Sequence variants of a minibinder against CheW

The target was the bacterial purine-binding chemotaxis protein CheW.

Target sequence: MEETQPFKSDRILEEIRKRKSQDQDTQQEEEQVKLVVFTLEDHYYALKGGDVKEILTVQKISRVPGTPEFMLGIINVRGDIQSVIDINLFMGLPSTQTSPDSRIVIAENNGVRSGILVDRVQDVLDMPGNAIQQPISTLKDSIRYFVAGEFAYRHHNVTLLDAGKLFEKMTENL

Starting minibinder sequence: SKEKERRKRELKKKFKQSVLNIIEEYLGKLDVSDDVKEEIVLEVARTQIPIVYKQYLRELERIENQ

In silico complex, binder last:
């Protein structure tokens, strides 16, 4: 029986609490935005943590005939049926190939929920909202619609995606 | 045409079976009529996997408009 893995998040939260009690006299409470940072083809992307419901290891995805290539299929998560999509093509990237590091990021916005297959979840972090910049003008028009912002993460430029716009485009009437 | 109707019928059948299979993996085989199974499949599709459902509807329209 494989145990769930709450330990990393719990340990991180405990360490944060410990450091906060040591630094309680320092001030400055800036508005924080939780971010889930992931990769597609060595490019860095993020979703707002408020839109992310769950991060799963890759399980068998059941293909649904007659759907486009970005629609990888469906999975069952404890009784809830979830779609899983590959967004690489919307980002101008070749289709994803899974690996042991791959994850399914379950995101929800405006009542629409779907899994997004990503190459790796890199980090879950809090960041001041003012560190998120407007996207640069060099993005392709097709990608820019889905971009909510940009920010630096270590030595990488991270593209913050808008889950709502992503899913809205996929559910629009023809 | 007969070809359009055949293609639509095959797509509907495959769609129903794909969704039903994953439901039954979790709940066990449903002991209900085919009509009830289809109602369950469509309800799950509309409410839980709307992206998949919308893409399925788009494909039905594409076949009709050929």
């Amino acid at each position: 029986m494989e145990e769930t893995q709450p330990f990393k998040s719990d340990r991180i939260l405990e360490e944060i609490r410990k450091r906060k009690s040591q630094d309680q006299d320092t001030q400055q409470e800036e508005e924080q935005v939780k971010l889930v940072v992931f990769t597609l083809e060595d490019h860095y992307y993020a979703l707002k943590g408020g839109d992310v419901k769950e991060i799963l290891t890759v399980q068998k995805i059941s293909r649904v005939p007659g759907t486009p290539e970005f629609m990888l299929g469906i999975i069952n998560v404890r009784g809830d049926i979830q779609s899983v999509i590959d967004i690489n093509l919307f980002m101008g990237l070749p289709s994803t190939q899974t690996s042991p590091d791959s994850r399914i990021v379950i995101a929800e916005n405006n009542g629409v929920r779907s899994g997004i297959l990503v190459d790796r979840v890199q980090d879950v972090l809090d960041m001041p909202g003012n560190a998120i910049q407007q996207p640069i003008s060099t993005l392709k028009d097709s990608i820019r619609y889905f971009v909510a912002g940009e920010f630096a993460y270590r030595h990488h430029n991270v593209t913050l995606l808008d889950a709502g716009k992503l899913f809205e485009k996929m559910t629009e009437n023809l | 045409s007969k070809e359009k109707e055949r293609r639509k019928r095959e797509l509907k059948k495959k769609f129903k079976q794909s969704v039903l299979n994953i439901i039954e993996e979790y709940l066990g085989k449903l002991d209900v009529s085919d009509d009830v199974k289809e109602e369950i499949v469509l309800e799950v599709a509309r409410t839980q996997i709307p992206i998949v459902y919308k893409q399925y509807l788009r494909e039905l329209e594409r076949i009709e408009n050929q």

All structures and binding outcomes described here were estimated by computation, and none has been measured.

Engineered into the starting design, the Q55→L mutation tightened predicted binding to the target. Q55, in the binder's third helix, had rested against target T67, P68 and F70 and formed a hydrogen bond to the backbone of target M170. Leucine gave up that bond and the T67 contact, kept P68 and F70, and reached target M71 and L174. These neighbors are nonpolar, so a hydrocarbon side chain probably suited the site better than an amide did. This variant became the current lead.

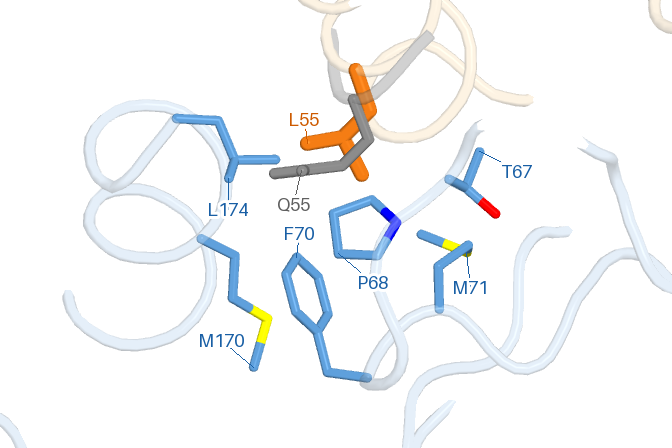
Q55→L beside target T67, P68, F70, M71, M170 and L174, with the old side chain in gray, the new one in orange and target residues in blue. Each close-up shows one of several predicted models, with close polar atoms joined by dashes; the text follows the consensus of the predictions, so the two can differ.

With I49→D, predicted affinity fell far below that of the current lead. I49, in the loop between the binder's second and third helices, had lain against target strand residues I74, I81, Q82 and S83. The aspartate variant could not be placed reliably on the target, so its contacts were unknown. A likely explanation is that burying a carboxylate beside isoleucines strips it of water without supplying a compensating charge. I49 was kept.

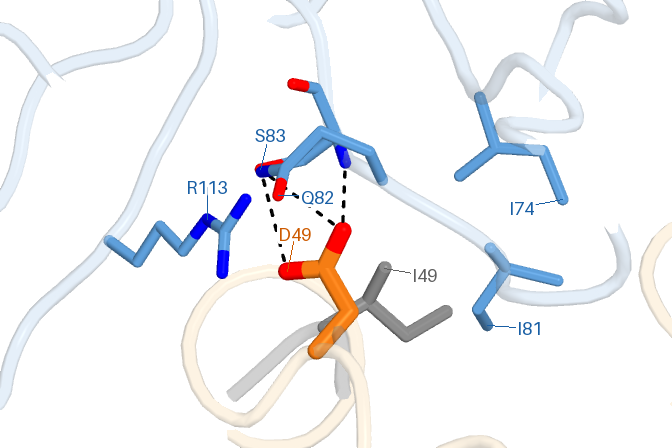
I49→D with target I74, I81, Q82, S83 and R113.

All told, the L11→Y/L27→Y variant was predicted to bind the target much more strongly. Both positions lie in the binder's first helix, where L11 had only grazed target P65 and G66 and L27 had made no lasting contact. Y11 settled against both P65 and G66 and hydrogen-bonded to the P65 backbone, while Y27 brushed target G79. Binder L55 also gained contact with target T67. Tyrosine can lay its ring against a proline while offering its hydroxyl to a nearby carbonyl, which may explain some of the gain, but the two mutations were not tested separately. Both were carried forward.

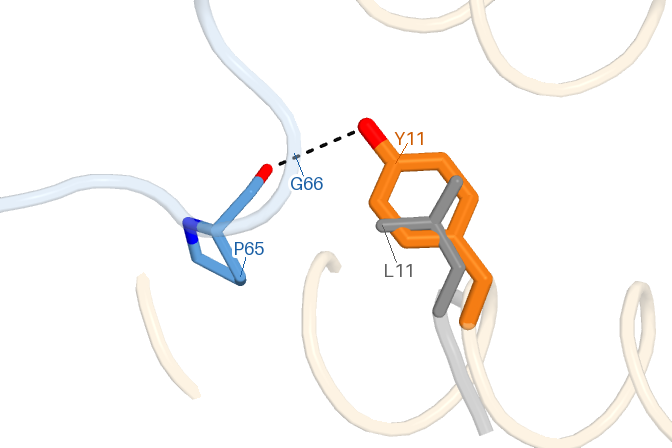
L11→Y with target P65 and G66.

The S18→V/I22→L form of the binder gripped the target more tightly in the prediction. In the first helix, S18 had skimmed target R63, V64, P65 and I74, whereas valine sat firmly against I74. Leucine at binder position 22 kept the isoleucine's contacts with target I74, N76 and I81 and exchanged S62 for I75. Although binder K14 drew away from target P65, the new pair plausibly made a better nonpolar cover for the target's isoleucines. The two mutations entered the current lead together, with their individual shares unresolved.

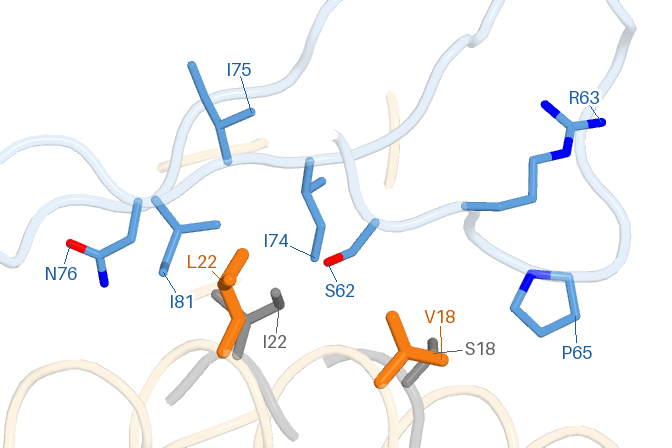
S18→V/I22→L with target S62, R63, P65, I74, I75, N76 and I81.

Introduced into the current lead, the V18→I/L22→I mutations loosened predicted binding. The larger side chain at binder position 18 met target V64 and P65 in place of I74. The restored I22 traded target I75 for S62 and made a backbone hydrogen bond to target N76. Since all the side chains involved were aliphatic, the loss probably reflected shape, including poorer coverage of target I74. V18 and L22 stayed.

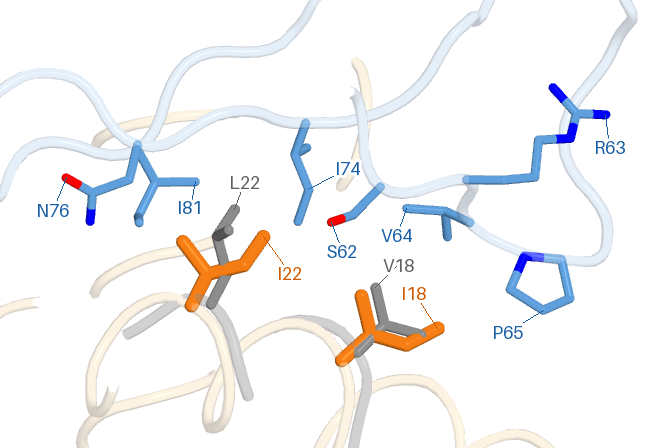
V18→I/L22→I with target S62, V64, P65, I74, N76 and I81.

For Y26→L, computed affinity was diminished relative to the current lead. Y26, in the binder's first helix, had leaned on target loop residues R78 and G79, and leucine touched N76 and G79 instead. Binder Y27 gained a hydrogen bond to the G79 backbone, but binder I23 and V44 both lost contact with target I81. The long aromatic side chain may therefore have helped both to reach R78 and to seat the surrounding interface. The mutation was not adopted.

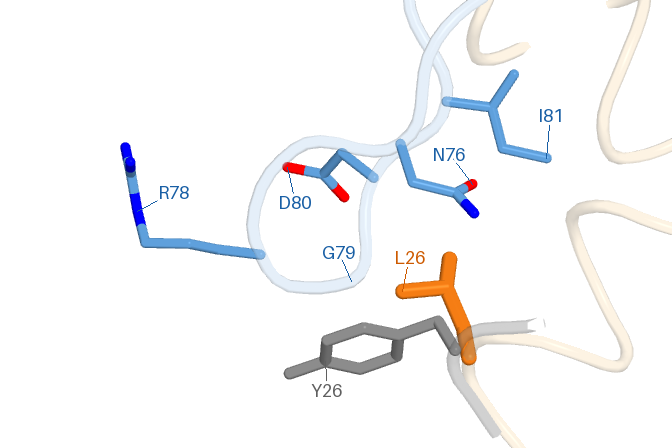
Y26→L with target N76, R78, G79, D80 and I81.

Overall, the K54→H variant was expected to bind about as strongly as the current lead. K54, in the binder's third helix, had rested on target T171. Histidine kept that contact and added target L174, while binder I51 picked up target M170. The added contacts brought no evident benefit, but the result suggested that the position did not depend on lysine's full positive charge. The current lead retained K54.

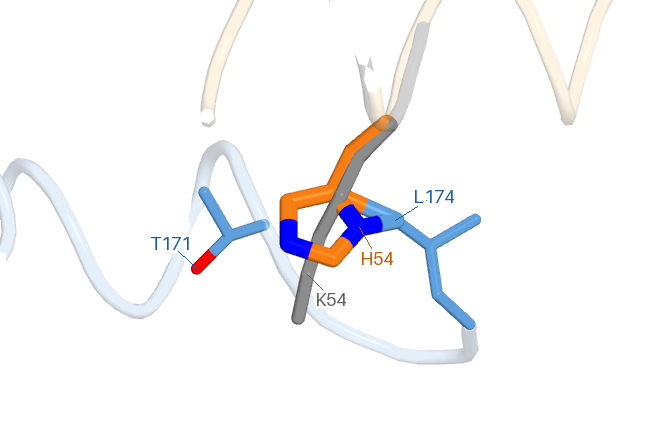
K54→H with target T171 and L174.

The V18→Y/I49→H form was predicted to grip the target far less tightly. In the current lead, V18 of the first helix and I49 of the loop converged on target I74, with I49 also covering target I81, Q82 and S83. No dependable arrangement of the complex emerged for the variant. Tyrosine may have been too bulky for its site, histidine too polar or too flat, or both. Neither mutation was kept.

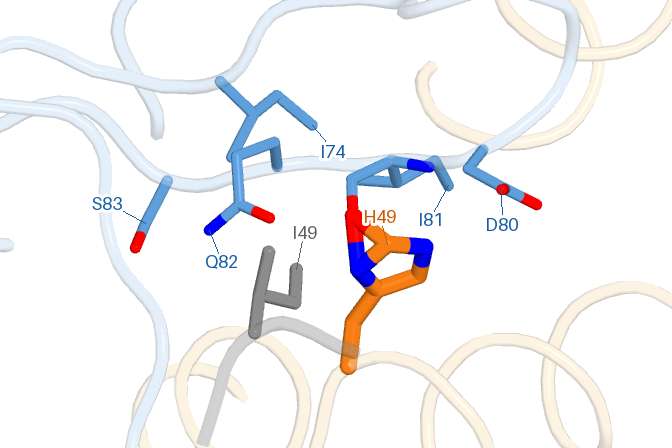
I49→H, from the V18→Y/I49→H variant, with target I74, D80, I81, Q82 and S83.

Built into the current lead, the V18→D/Y26→H mutations greatly loosened modelled binding. These first-helix positions had supplied contacts with target I74 and with target R78 and G79, respectively. The variant's placement was too uncertain to show what became of them. Aspartate would have brought a charge up to a nonpolar side chain, and histidine offers a smaller, more polar ring than tyrosine, so either could have contributed. The variant was set aside.

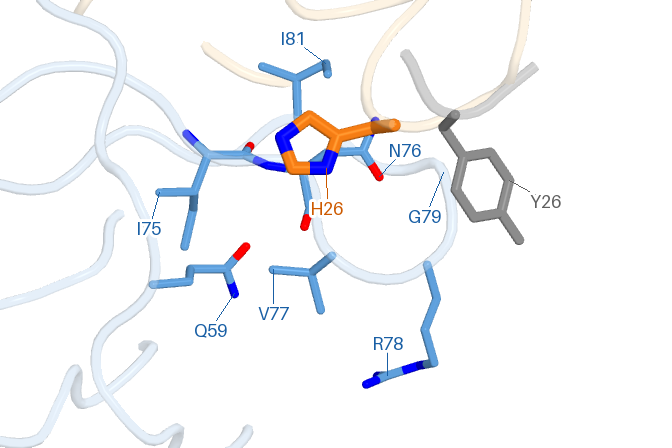
Y26→H, with the variant laid onto the earlier design's pose, among target I75, N76, V77, R78, G79 and I81.

With L22→F, predicted affinity dropped below that of the current lead. Phenylalanine preserved the leucine's contacts with target I74, I75, N76 and I81 and added S62. Along the same binder helix, however, V18 lost target I74, I23 lost target I81 and Y27 lost target G79. The ring seemed to fit only by holding its neighbors off the surface, which illustrates how a residue can gain contact at the expense of the interface as a whole. L22 remained.

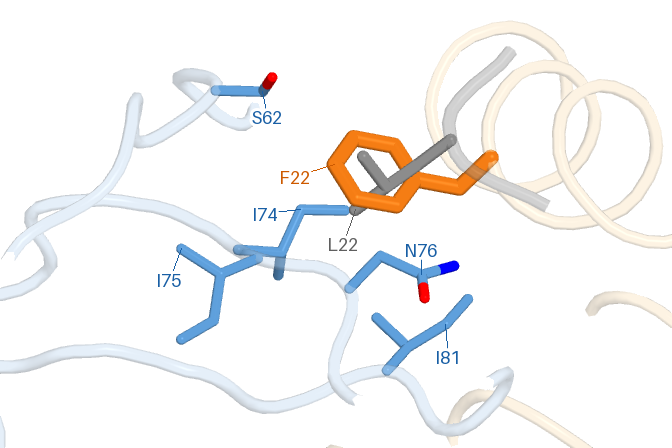
L22→F with target S62, I74, I75, N76 and I81.

On balance, the I23→Y variant bound much like the current lead in the prediction. Tyrosine lay against target I81 just as this first-helix isoleucine had, and binder Y27 gained a hydrogen bond to the backbone of target G79. Unlike the position before it, binder position 23 apparently had room for an aromatic ring, though it gained nothing clear from one. The current lead was unchanged.

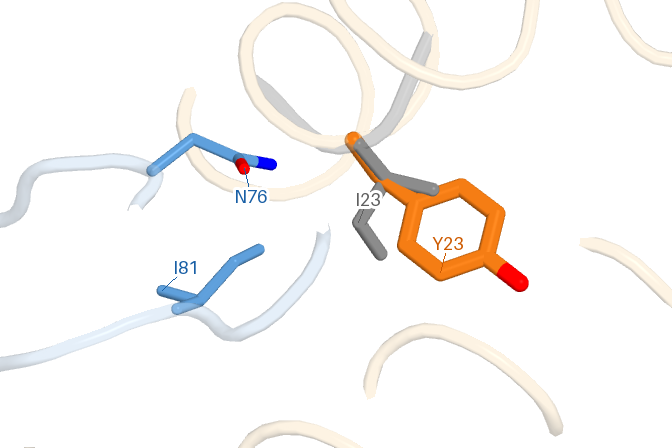
I23→Y with target N76 and I81.

The K14→D/I23→M form was computed to grip the target about as tightly as the current lead. In the first helix, aspartate at position 14 made only glancing contact with target P65, as lysine had, and methionine took over the contact with target I81. Binder Y27 again hydrogen-bonded to the target G79 backbone, and binder L55 reached target L174. Tolerance of a charge reversal suggested that position 14 was peripheral, while position 23 appeared to accept yet another side chain with nonpolar surface to offer. Neither mutation was carried forward.

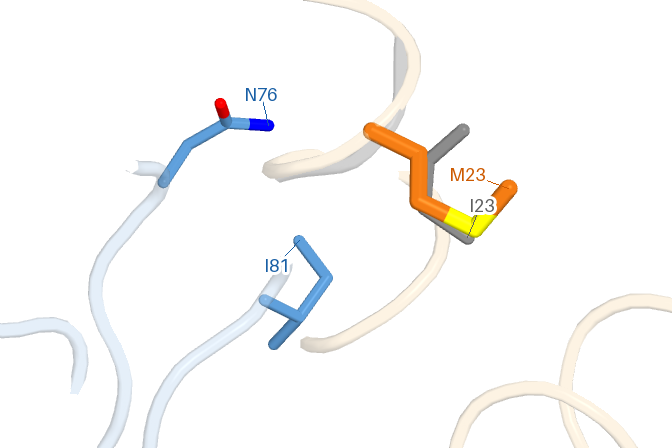
I23→M, from the K14→D/I23→M variant, with target N76 and I81.

Placed in the current lead, the V19→K mutation severely loosened predicted binding. V19, in the binder's first helix, had scarcely reached target I74, and the lysine variant yielded no trustworthy bound structure. So faint a contact did not explain so large a loss. The long, charged side chain may have intruded on the nonpolar patch around target I74 and I81, or disturbed the packing of the binder's own helices. V19 was retained.

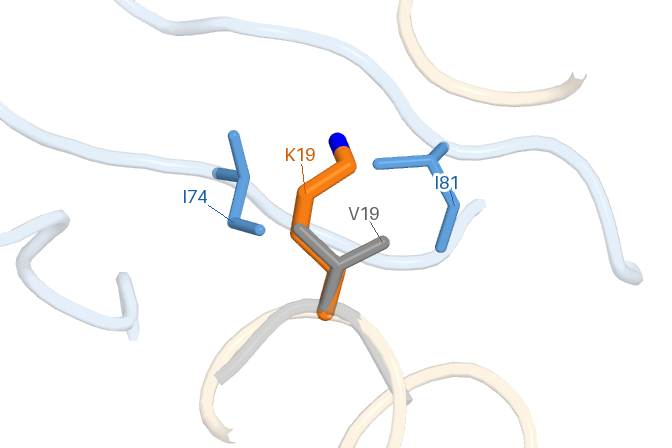
V19→K with target I74 and I81.

For Y11→L/L22→G, expected affinity was greatly diminished. Leucine at binder position 11 still touched target P65 but lacked the hydrogen bond to its backbone. Glycine, farther along the first helix, made a backbone hydrogen bond to target N76 but had no side chain to cover I74, I75, N76 and I81. Elsewhere, binder K14 gained target P65 and binder L55 lost target T67. The vacated space, glycine's tendency to destabilize helices and the missing tyrosine hydroxyl could all have played a part. Y11 and L22 were kept.

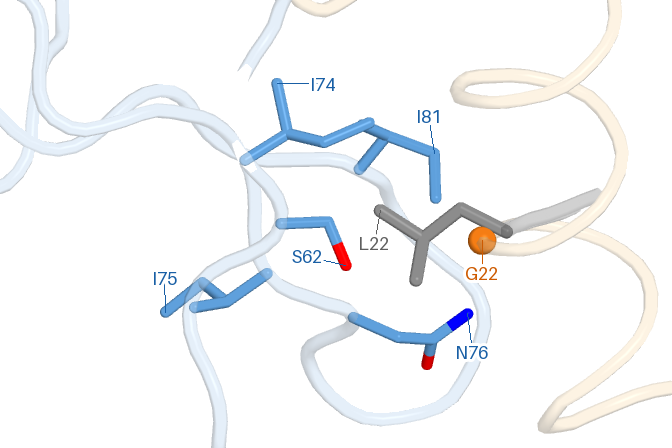
L22→G, from the Y11→L/L22→G variant, with target S62, I74, I75, N76 and I81.

Taken as a whole, the L22→V/E59→D variant was predicted to bind much more weakly. Each mutation shortened a side chain by one carbon. Valine in the first helix still met target I74, N76 and I81 but missed I75, and aspartate in the third helix lost the contact that E59 had made with target G66. Binder I51 also parted from target F167. Reach thus seemed to matter even when chemical character was conserved, although the loss could not be assigned to either position. The current lead stood.

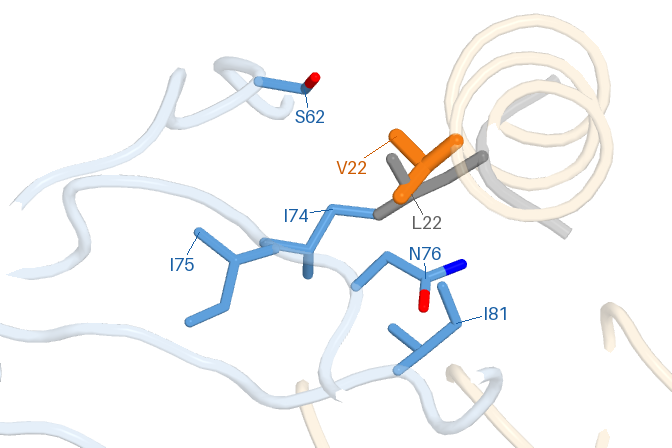
L22→V, from the L22→V/E59→D variant, with target S62, I74, I75, N76 and I81.

The K14→A form held the target about as tightly in the prediction. Lysine and alanine alike made only marginal contact with target P65 from this first-helix position. Together with the earlier aspartate variant, the result implied that neither the length nor the charge of binder K14 contributed much. The mutation was not taken up.

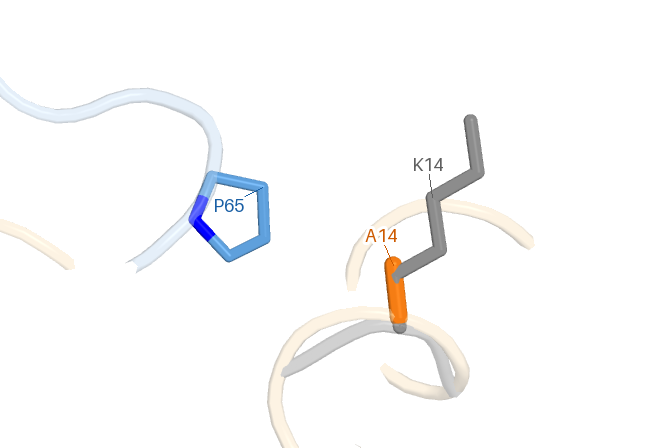
K14→A with target P65.

Engineered into the current lead, the Q48→V/I49→Y mutations sharply loosened computed binding. Q48, at the end of the binder's second helix, had hydrogen-bonded to the backbone of target I81, next to the place where I49 covered target I74, I81, Q82 and S83. How the variant would sit on the target could not be established. Valine has no side-chain group to make that bond, and tyrosine may have overfilled the isoleucine's site. Both mutations were discarded.

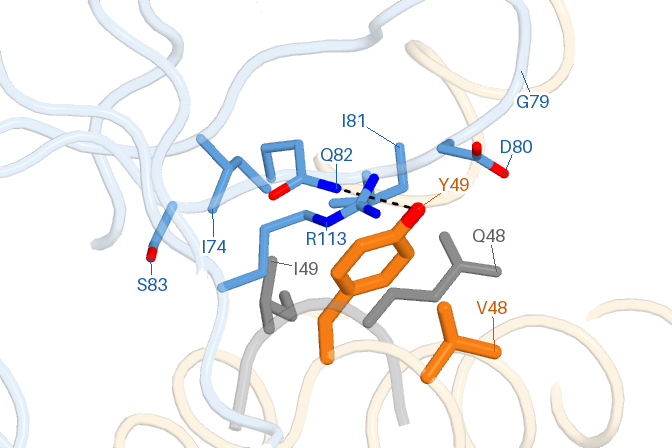
Q48→V/I49→Y with target I74, G79, D80, I81, Q82, S83 and R113.

With V52→W/K54→Y, predicted affinity was far lower than that of the current lead. In the third helix, V52 had nestled against target V64 and M71. Tryptophan kept these, spread onto target T67, G73, I74 and S83, and hydrogen-bonded to S83, while position 54 exchanged target T171 for L174. Binder K14, V18 and I51 gained target P65, S62 and M170, respectively, but binder I23, I49 and I51 lost target I81, S83 and M71. Such widespread rearrangement suggested that the added bulk had shifted the binder out of a better fit, though neither mutation was tested alone. The variant was rejected.

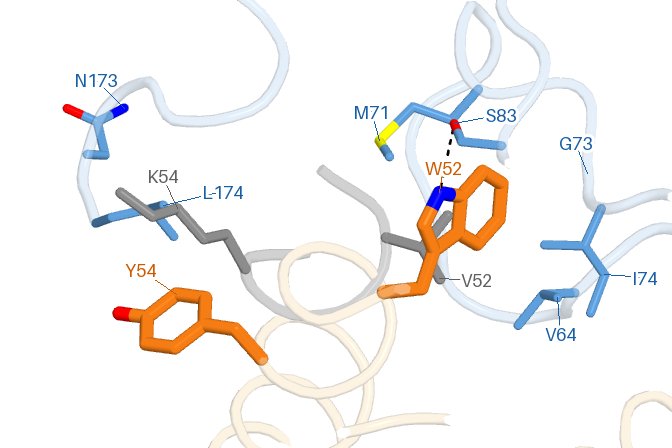
V52→W/K54→Y with target V64, M71, G73, I74, S83, N173 and L174.

The best design overall carried L11→Y/S18→V/I22→L/L27→Y/Q55→L and was predicted to bind far more strongly than the starting design, through an interface that was modelled with confidence.

Final minibinder sequence: SKEKERRKREYKKKFKQVVLNLIEEYYGKLDVSDDVKEEIVLEVARTQIPIVYKLYLRELERIENQ

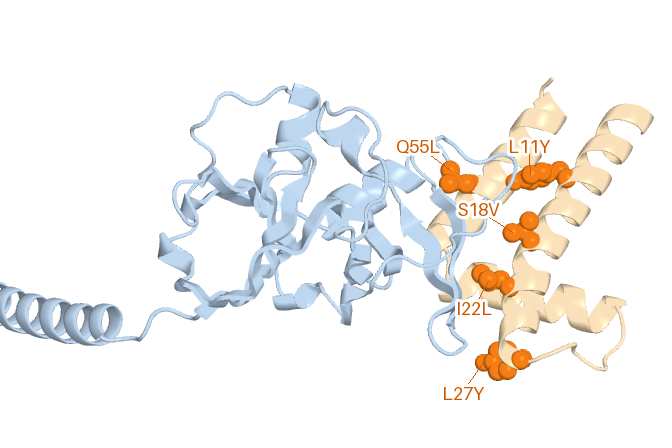
The whole final complex, with the target in pale blue, the binder in pale orange and the side chains that differ from the start as orange spheres.

The predictions favored a binder that covered the CheW strand residues I74 and I81 with aliphatic side chains of closely matched size: valine at binder position 18, leucine at 22 and isoleucine at 49, with valine nearby at 19. A second nonpolar area, including target V64, P68, F70, M71, V112 and F167, was covered by binder F15, I51, V52 and L55. There, leucine at 55 was preferred to glutamine even at the cost of a hydrogen bond.

Around these areas, the favored design set tyrosines against target loops, with binder Y11 on P65, Y26 on R78 and G79, and Y27 on G79, although Y11 and Y27 were shown to help only as a pair. Its hydrogen bonds ran to the target backbone, from binder Y11 to P65 and from binder Q48 to I81. There was more freedom at binder positions 14, 23 and 54, which tolerated alanine or aspartate, tyrosine or methionine, and histidine, respectively.

The clearest things to avoid, from single mutations, were lysine at binder position 19, aspartate at 49, phenylalanine at 22 and leucine at 26. Paired mutations argued less directly against charge or added bulk at 18, rings at 49 and 52, and shorter side chains at 22. Predicted binding was strongest when charge was kept off the target's nonpolar surface and each side chain filled its site without displacing its neighbors.